# Antibody Fv designs against an antitoxin Xre/MbcA/ParS-like toxin-binding domain-containing protein

Target, from Pseudomonadota: MSALTTKDVAQRLHRYDLDELIDRGAQIFGDKERFFQWMLNSQDTFNGIRPIDILDSEDGKEELIDTLTVLENAHQYG

Starting Fv, numbered sequentially along each chain: VH: QVQLQQSGPELVRPGVSVKISCKGSGYSFRFNNIHWVKQSHAESLEWIGVISPYNGEKNYNQKFKDKATMTVDISSSTAYLELARLTSEDSAIYYCARSPLLVPIIQYWGQGTLVTVSS VL: DIVMTQTPKFLLVSAGDKVTITCKASQSVSNYLTWYQQKPGQSPKLLIYYASVRAAGVPDRFTGSGYGTDFTFTISTVQAEDLAVYFCQQIYSDVFTFGGGTKVEIK

In silico complex, binder last:
Amino acid sequence: MSALTTKDVAQRLHRYDLDELIDRGAQIFGDKERFFQWMLNSQDTFNGIRPIDILDSEDGKEELIDTLTVLENAHQYG
Amino acid sequence: QVQLQQSGPELVRPGVSVKISCKGSGYSFRFNNIHWVKQSHAESLEWIGVISPYNGEKNYNQKFKDKATMTVDISSSTAYLELARLTSEDSAIYYCARSPLLVPIIQYWGQGTLVTVSS
Amino acid sequence: DIVMTQTPKFLLVSAGDKVTITCKASQSVSNYLTWYQQKPGQSPKLLIYYASVRAAGVPDRFTGSGYGTDFTFTISTVQAEDLAVYFCQQIYSDVFTFGGGTKVEIK
């Protein structure tokens, strides 16, 4: 019953004091909804982990921030 | 600061096994994947596979699935590579390396472990 | 497996020369291509990821470009400390594969 939605992504980012990532993610992925979908989907076929899953800890928040920086750099230079 | 420290060199006889360790420090061990890479000489790097400490999932290069076993111990922040039934073709430097949990970019490498299989 | 063909195998150059190294993939790997430097007696070091993005602390003289199957790595003005073997690696498929390496020596 408790499947996460894009509204849940926004609420969870706010809860963790990460609201500033919404604009960064929108810039990287084209819009806010695409960023939220990226947060909800596994990025690696072997381990099945979604970006949203790791936000329960300070280390996971840092990892998300670092990951967005990596993707941001790739986006800017193609 | 960020460090992957591997166990020391191994000199072994053919037919035995060896277990190499790779201890992480200065970063979040469970939020980084560990890759293993074989270097048989200066121009030969081969990817063995990847293991995720986050959930224990693994992906092996098919070439190595009967040779190599990857494990992790989260409590000691250590990854292991076990090489079975060694032959002279297994003589190489073996590296551990880490990538972020969410992207496959290998950013940091251990110092390497020399394995020599003598006849 | 995706085969990465790296050329040339060896370069002997003078300090200040431009170095160009090519990797060709047997099938498209999009921009999922990394470049590493391995100095004598050292571990590989990440230089370039996603074909063209310099890793933190990597000098501007190192650049990468390409998409799909054809990738180029360049050192604009090679320096003595750039003596190393350089490798490409694709990270597109579930089995990562390396190029055969390019040894760069400075005369």

All structures and binding outcomes here came from computational prediction, and none was measured experimentally.

## Aromatic contacts of VH and VL

The first design made the replacements VH F31G and VL Y49I in the starting Fv, which served as the template. VH F31, in CDR-H1, had rested on target I54, D59, G60 and E63, and the framework residue VL Y49 on target V70. The result was a large predicted loss, with no reliable model of the complex. Removing rings at two separate sites probably cost too much buried surface.

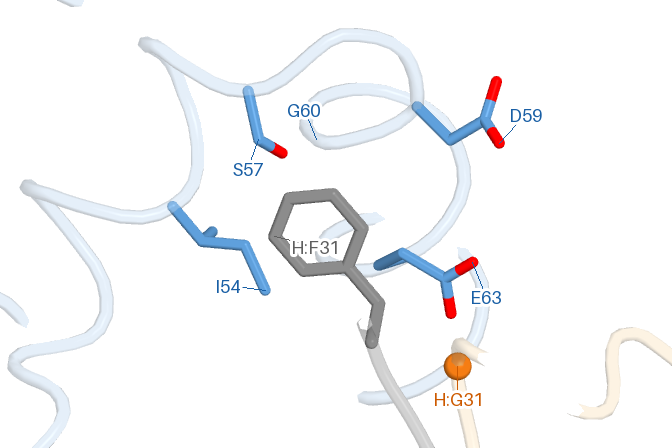
VH F31G beside target I54, D59, G60 and E63, with the old side chain in gray, the new one in orange and target residues in blue. Throughout, dashed lines are the polar contacts of just the one model drawn; the text follows the consensus of the predictions, so the two can differ.

VH Y54N/VL Y50F changed a CDR-H2 tyrosine that lay against target I49 and I54 and a CDR-L2 tyrosine that lay against target L71 and A74. Predicted binding suffered a large loss, and the Fv could not be placed with confidence. Asparagine would cover two isoleucines poorly, though the missing VL hydroxyl may also have mattered.

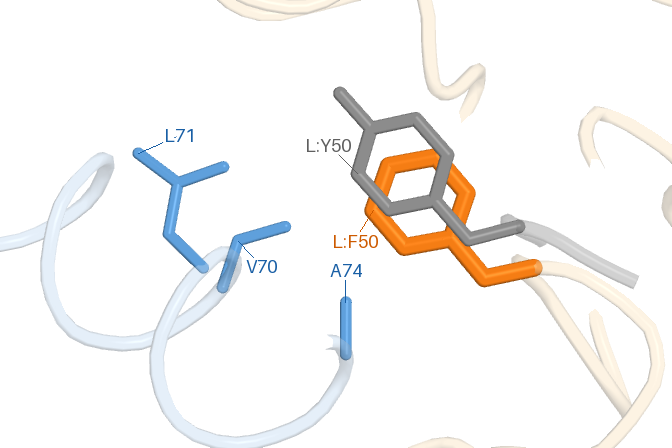
VL Y50F with target V70, L71 and A74.

VH Y54F/V103D altered the same contact with target I49 and I54, along with a CDR-H3 valine that touched target L71. This too was a large predicted loss without a dependable pose. A carboxylate beside leucine was the likelier problem, but a need for the hydroxyl of VH Y54 could not be excluded.

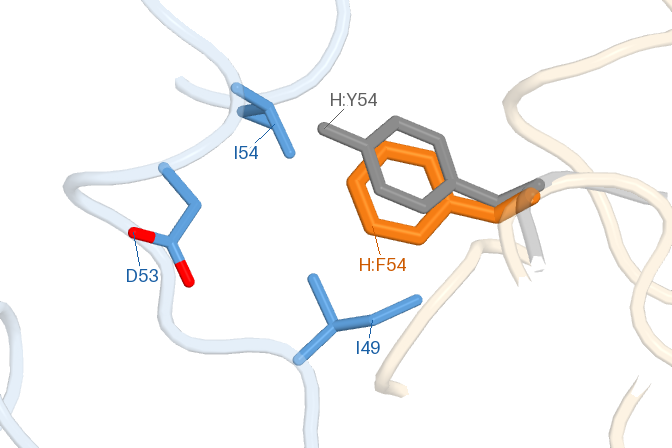
VH Y54F, overlaid on the template's pose, near target I49, D53 and I54.

## CDR-H3 and its neighbours

In VH L101F/VL S52Y, the CDR-H3 leucine had touched target I49, while the CDR-L2 serine had no consistent partner. The pair gave a predicted loss. VH F101 reached target I49, I54 and E63, and VL Y52 met target A74, Y77 and G78, with backbone hydrogen bonds to A74 and G78. However, VH L102 left target I54, suggesting that the ring crowded its neighbour.

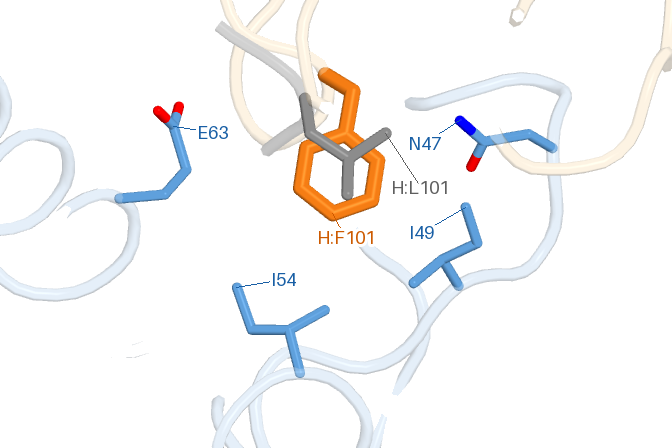
VH L101F among target N47, I49, I54 and E63.

VH E57K/L101F paired that phenylalanine with a charge reversal in CDR-H2. VH E57 had lain on target F46 and N47, and VH L101 on target I49. Again the prediction was a loss. VH K57 kept only target F46, VH F101 touched target N47 and I49, and VH N55 lost its hydrogen bond to the target N47 backbone. Both designs with VH F101 disturbed nearby contacts, so the ring may have been too bulky.

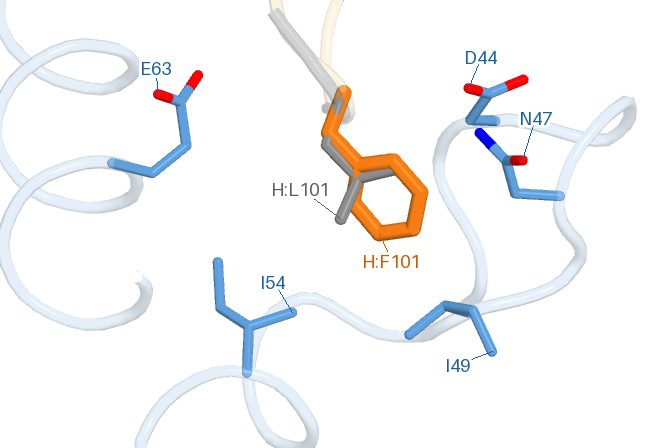
VH L101F with target D44, N47, I49, I54 and E63.

Next came VH E57A/P100L, replacing the glutamate on target F46 and N47 and a CDR-H3 proline that only grazed target E63. The design brought a predicted gain and became the template. VH A57 kept both contacts, and VH L100 lay across target E63 and V70. VH L101 also gained target E63, and VH V103 gained target T67. Leucine probably filled space along the target helix, while alanine removed a negative charge facing an acidic protein; their contributions were not separated.

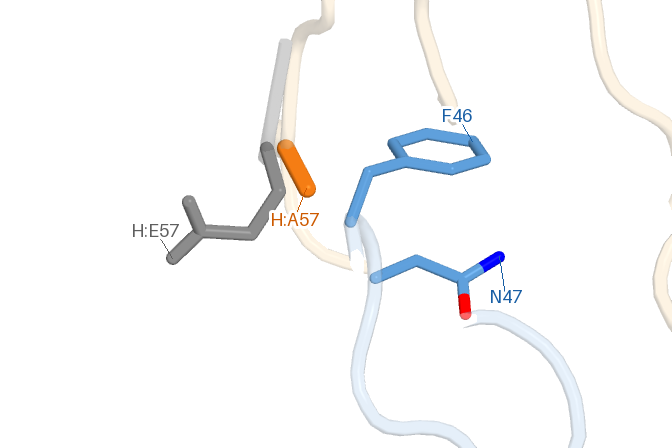
VH E57A against target F46 and N47.

## The acidic surface around target D59 and E63

VH S28D/S52D replaced a CDR-H1 serine that hydrogen-bonded to target D59 and a CDR-H2 serine that sat against target F46. A large predicted loss followed, and no trustworthy pose emerged. One aspartate would have faced another carboxylate and the other an aromatic ring, both plausibly unfavorable.

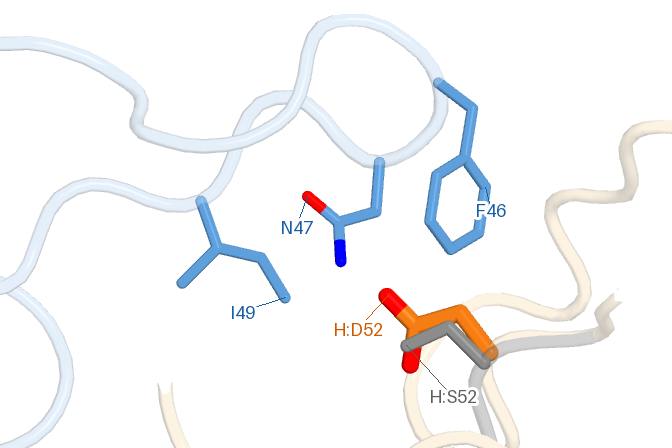
VH S52D, overlaid on the template's pose, beside target F46, N47 and I49.

VH S28D/L101E changed the same partner of target D59, plus the leucine that now contacted target I49, I54 and E63 and made a backbone hydrogen bond to E63. The predicted loss was large, and the binding mode was unresolved. Repulsion from target D59 and E63, together with burial of a charge among isoleucines, was a likely explanation.

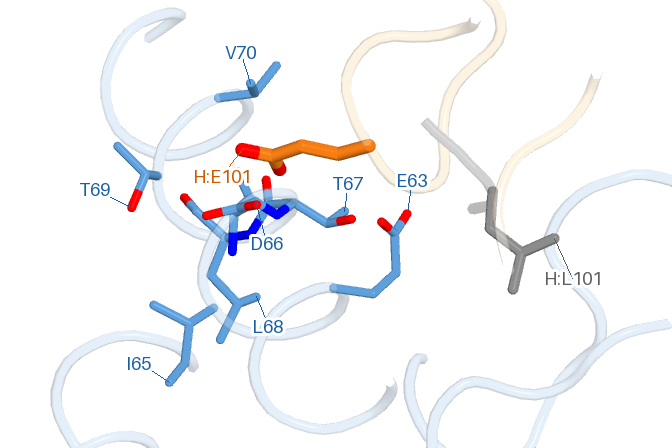
VH L101E, overlaid on the template's pose, with target E63, D66, T67 and V70.

Before the replacements VH N32T/L102V, the CDR-H1 asparagine had just brushed target E63. The CDR-H3 leucine had covered target P51, I54 and T67, with its backbone hydrogen-bonded to target E63. The design showed a predicted loss. VH T32 made no lasting contact, and VH V102 retained only target T67. Valine was probably too short to reach the hydrophobic patch at target P51 and I54.

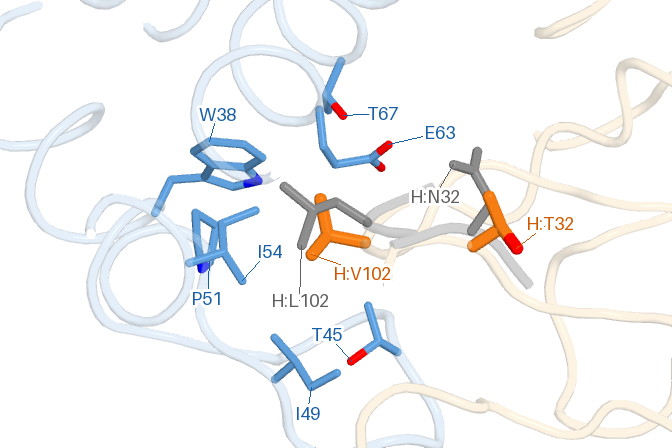
VH L102V and N32T with target W38, I49, P51, I54, E63 and T67.

VH L100E/VL Y49R put charges at two positions touching target V70, of which VH L100 also touched target E63. The outcome was a large predicted loss with no credible pose. Neither charge was likely to suit the valine, and the glutamate would also have sat near target E63 and D66.

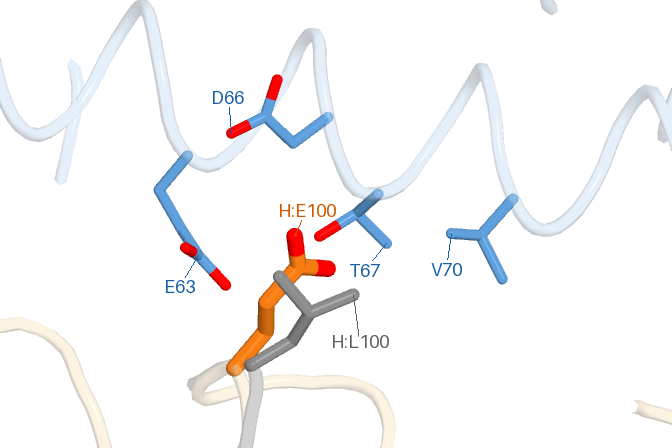
VH L100E, overlaid on the template's pose, near target E63, D66, T67 and V70.

## The patch at target P51 and the F46 loop

VH I34M/L102F changed a CDR-H1 residue with no regular target contact and the leucine on target P51, I54 and T67. It yielded a predicted gain, and both replacements entered the template. VH F102 kept those side-chain partners and extended to target Q43, I49 and R50, while VH M34 stayed off the target. VH R30 also formed a salt bridge with target D59. Together with the valine result, this suggested room for a large hydrophobic group at VH 102, although an indirect effect of methionine remained possible.

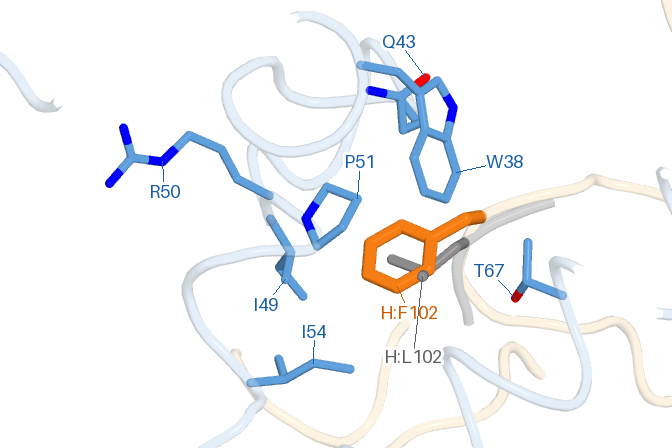
VH L102F among target W38, Q43, I49, R50, P51, I54 and T67.

VH S28G/S52Y replaced the serine bonded to target D59 and the serine that lay on target F46 and N47, hydrogen-bonding to the latter. The predictions showed a large loss. VH G28 scarcely reached target D59, and the salt bridge from VH R30 disappeared. VH Y52 still touched target F46 and N47 and bonded to the target T45 backbone, but VH V50 lost target F46. The weaker hold on target D59 or crowding at this loop could have been responsible.

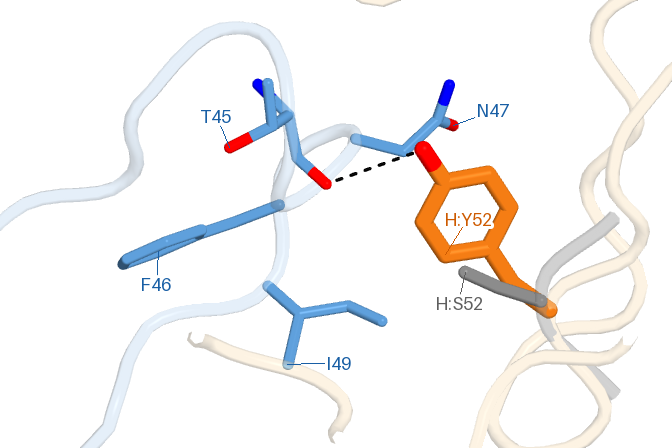
VH S52Y beside target T45, F46, N47 and I49.

## The target helix from E63 to Y77

In VH N32R/VL V53A, the asparagine had hydrogen-bonded to target E63, and the CDR-L2 valine had touched target N73 and A74. This design became the template after a predicted gain. VH R32 formed salt bridges with target E63 and D66, and VL A53 settled against target A74 and Y77, although VH R30 gave up its bridge to target D59. A long, positive side chain between the carboxylates was the most plausible cause, with a possible contribution from the smaller VL residue.

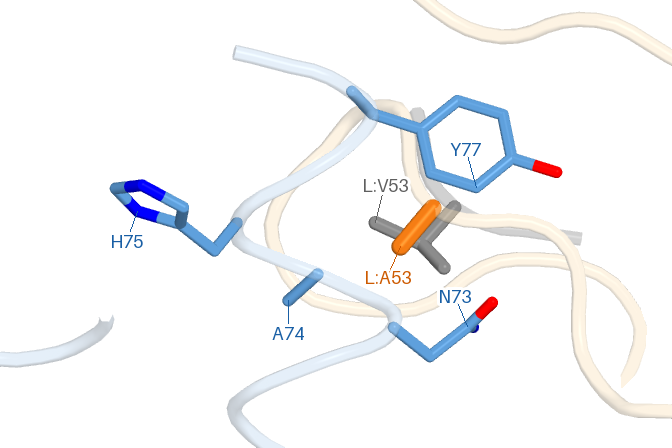
VL V53A with target N73, A74, H75 and Y77.

VH S52E/VL Y49I replaced the serine on target F46 and a tyrosine that now lay on target V70 and A74, hydrogen-bonding to target N73 and the V70 backbone. A large loss was predicted. VL I49 made only glancing contact with target V70 and N73. VH E52 touched target T45 and F46 and bonded to the F46 backbone, but VH N55 lost its bond to the target N47 backbone. Isoleucine could not reproduce the tyrosine's hydrogen bonds, and glutamate may have unsettled CDR-H2.

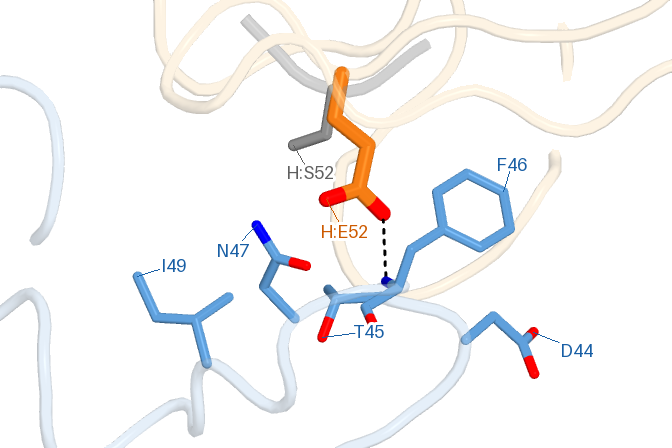
VH S52E near target D44, T45, F46, N47 and I49.

VH I105L/VL S52L altered two peripheral residues, one in CDR-H3 grazing target V70 and one in CDR-L2 grazing target Y77. Predicted binding was essentially unchanged, and the template was kept. VH L105 remained marginal and VL L52 rested on target Y77, while VH F102 and V103 lost target T67. The changes may have offset each other.

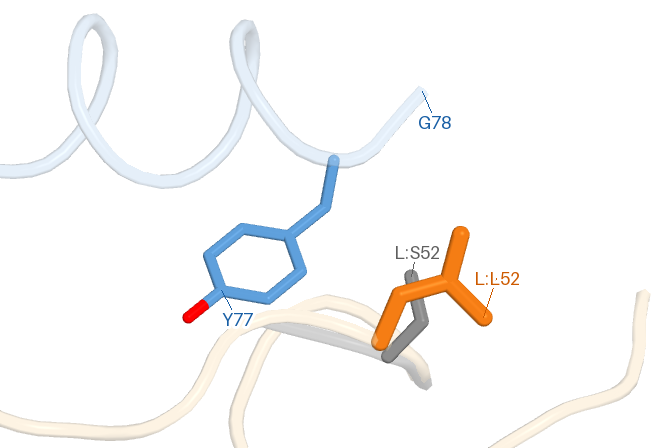
VL S52L beside target Y77 and G78.

VH S28F/L100G removed the serine bonded to target D59 and the leucine spanning target E63, D66 and V70. It produced a predicted loss. VH F28 touched target D59 and E62 without a hydrogen bond, and VH G100 barely reached target E63. The ring apparently could not make up for the missing hydroxyl and the uncovered helix surface.

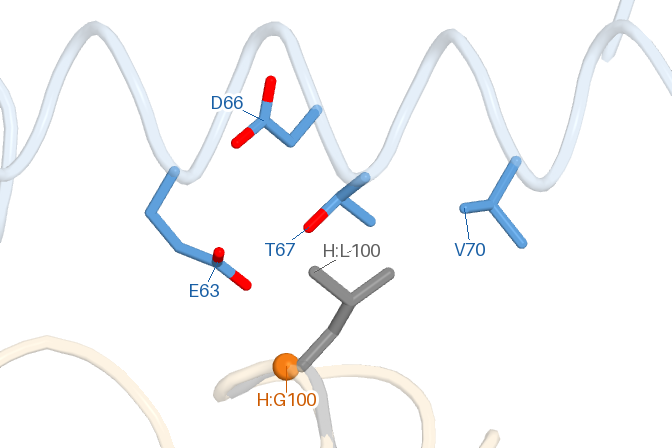
VH L100G with target E63, D66, T67 and V70.

VH R32N/P104S reverted the arginine that bridged target E63 and D66 and replaced a CDR-H3 proline with no stable target contact. The combination registered a predicted loss. VH N32 kept only a hydrogen bond to target E63, and VH S104 remained clear of the target. This supported a role for the salt bridges, though losing proline may also have loosened the loop.

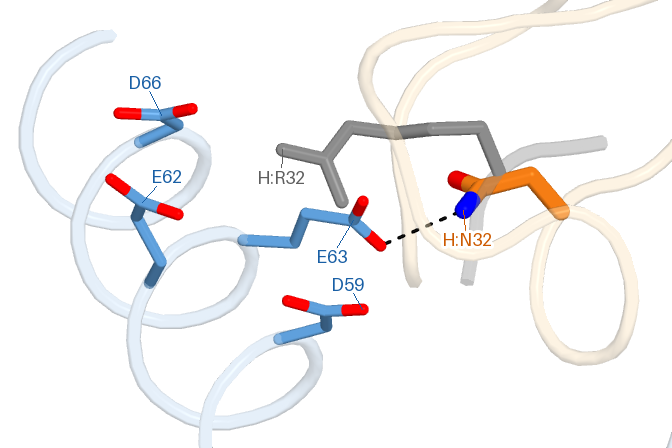
VH R32N near target D59, E62, E63 and D66.

## The whole interface

The best design carried VH N32R/I34M/E57A/P100L/L102F and VL V53A. It showed a large predicted gain over the starting Fv, with a confidently modelled interface.

Final sequence: VH: QVQLQQSGPELVRPGVSVKISCKGSGYSFRFRNMHWVKQSHAESLEWIGVISPYNGAKNYNQKFKDKATMTVDISSSTAYLELARLTSEDSAIYYCARSLLFVPIIQYWGQGTLVTVSS VL: DIVMTQTPKFLLVSAGDKVTITCKASQSVSNYLTWYQQKPGQSPKLLIYYASARAAGVPDRFTGSGYGTDFTFTISTVQAEDLAVYFCQQIYSDVFTFGGGTKVEIK

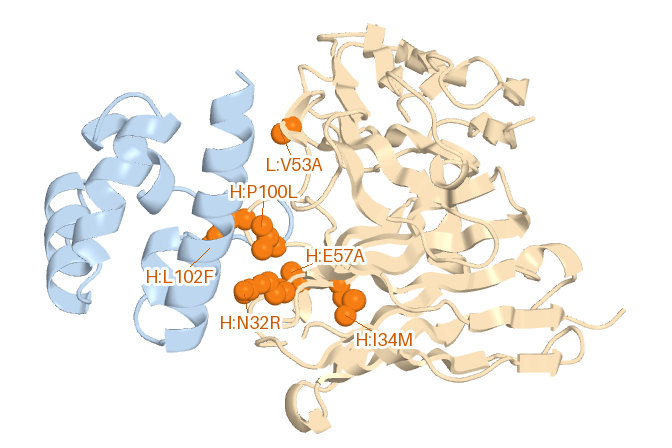
The final complex, with the target in pale blue, the Fv in pale orange and side chains that differ from the start as orange spheres.

Because replacements came in pairs, preferences at single positions were inferences. The predictions favored a hydrophobic CDR-H3, with leucine at VH 100 along target E63, D66 and V70, leucine at VH 101 on target I49 and I54, and phenylalanine at VH 102 over target P51. Valine at VH 103 and the rings of VH F31 and Y54 flanked this core.

On the acidic surface, the predictions favored arginine at VH 32 for target E63 and D66, and serine at VH 28 for target D59. Target F46 was best met by small, neutral residues, namely VH S52 and A57. Further along the helix, the favored residues were tyrosines at VL 49 and 50, for target V70, L71, N73 and A74, and alanine at VL 53 beside target Y77.

The predictions argued against extra bulk at VH 52 or 101, smaller side chains at VH 100 or 102, and removal of the contacting aromatic rings. Above all, they disfavored new acidic residues at the interface: every design that introduced aspartate or glutamate showed a large predicted loss.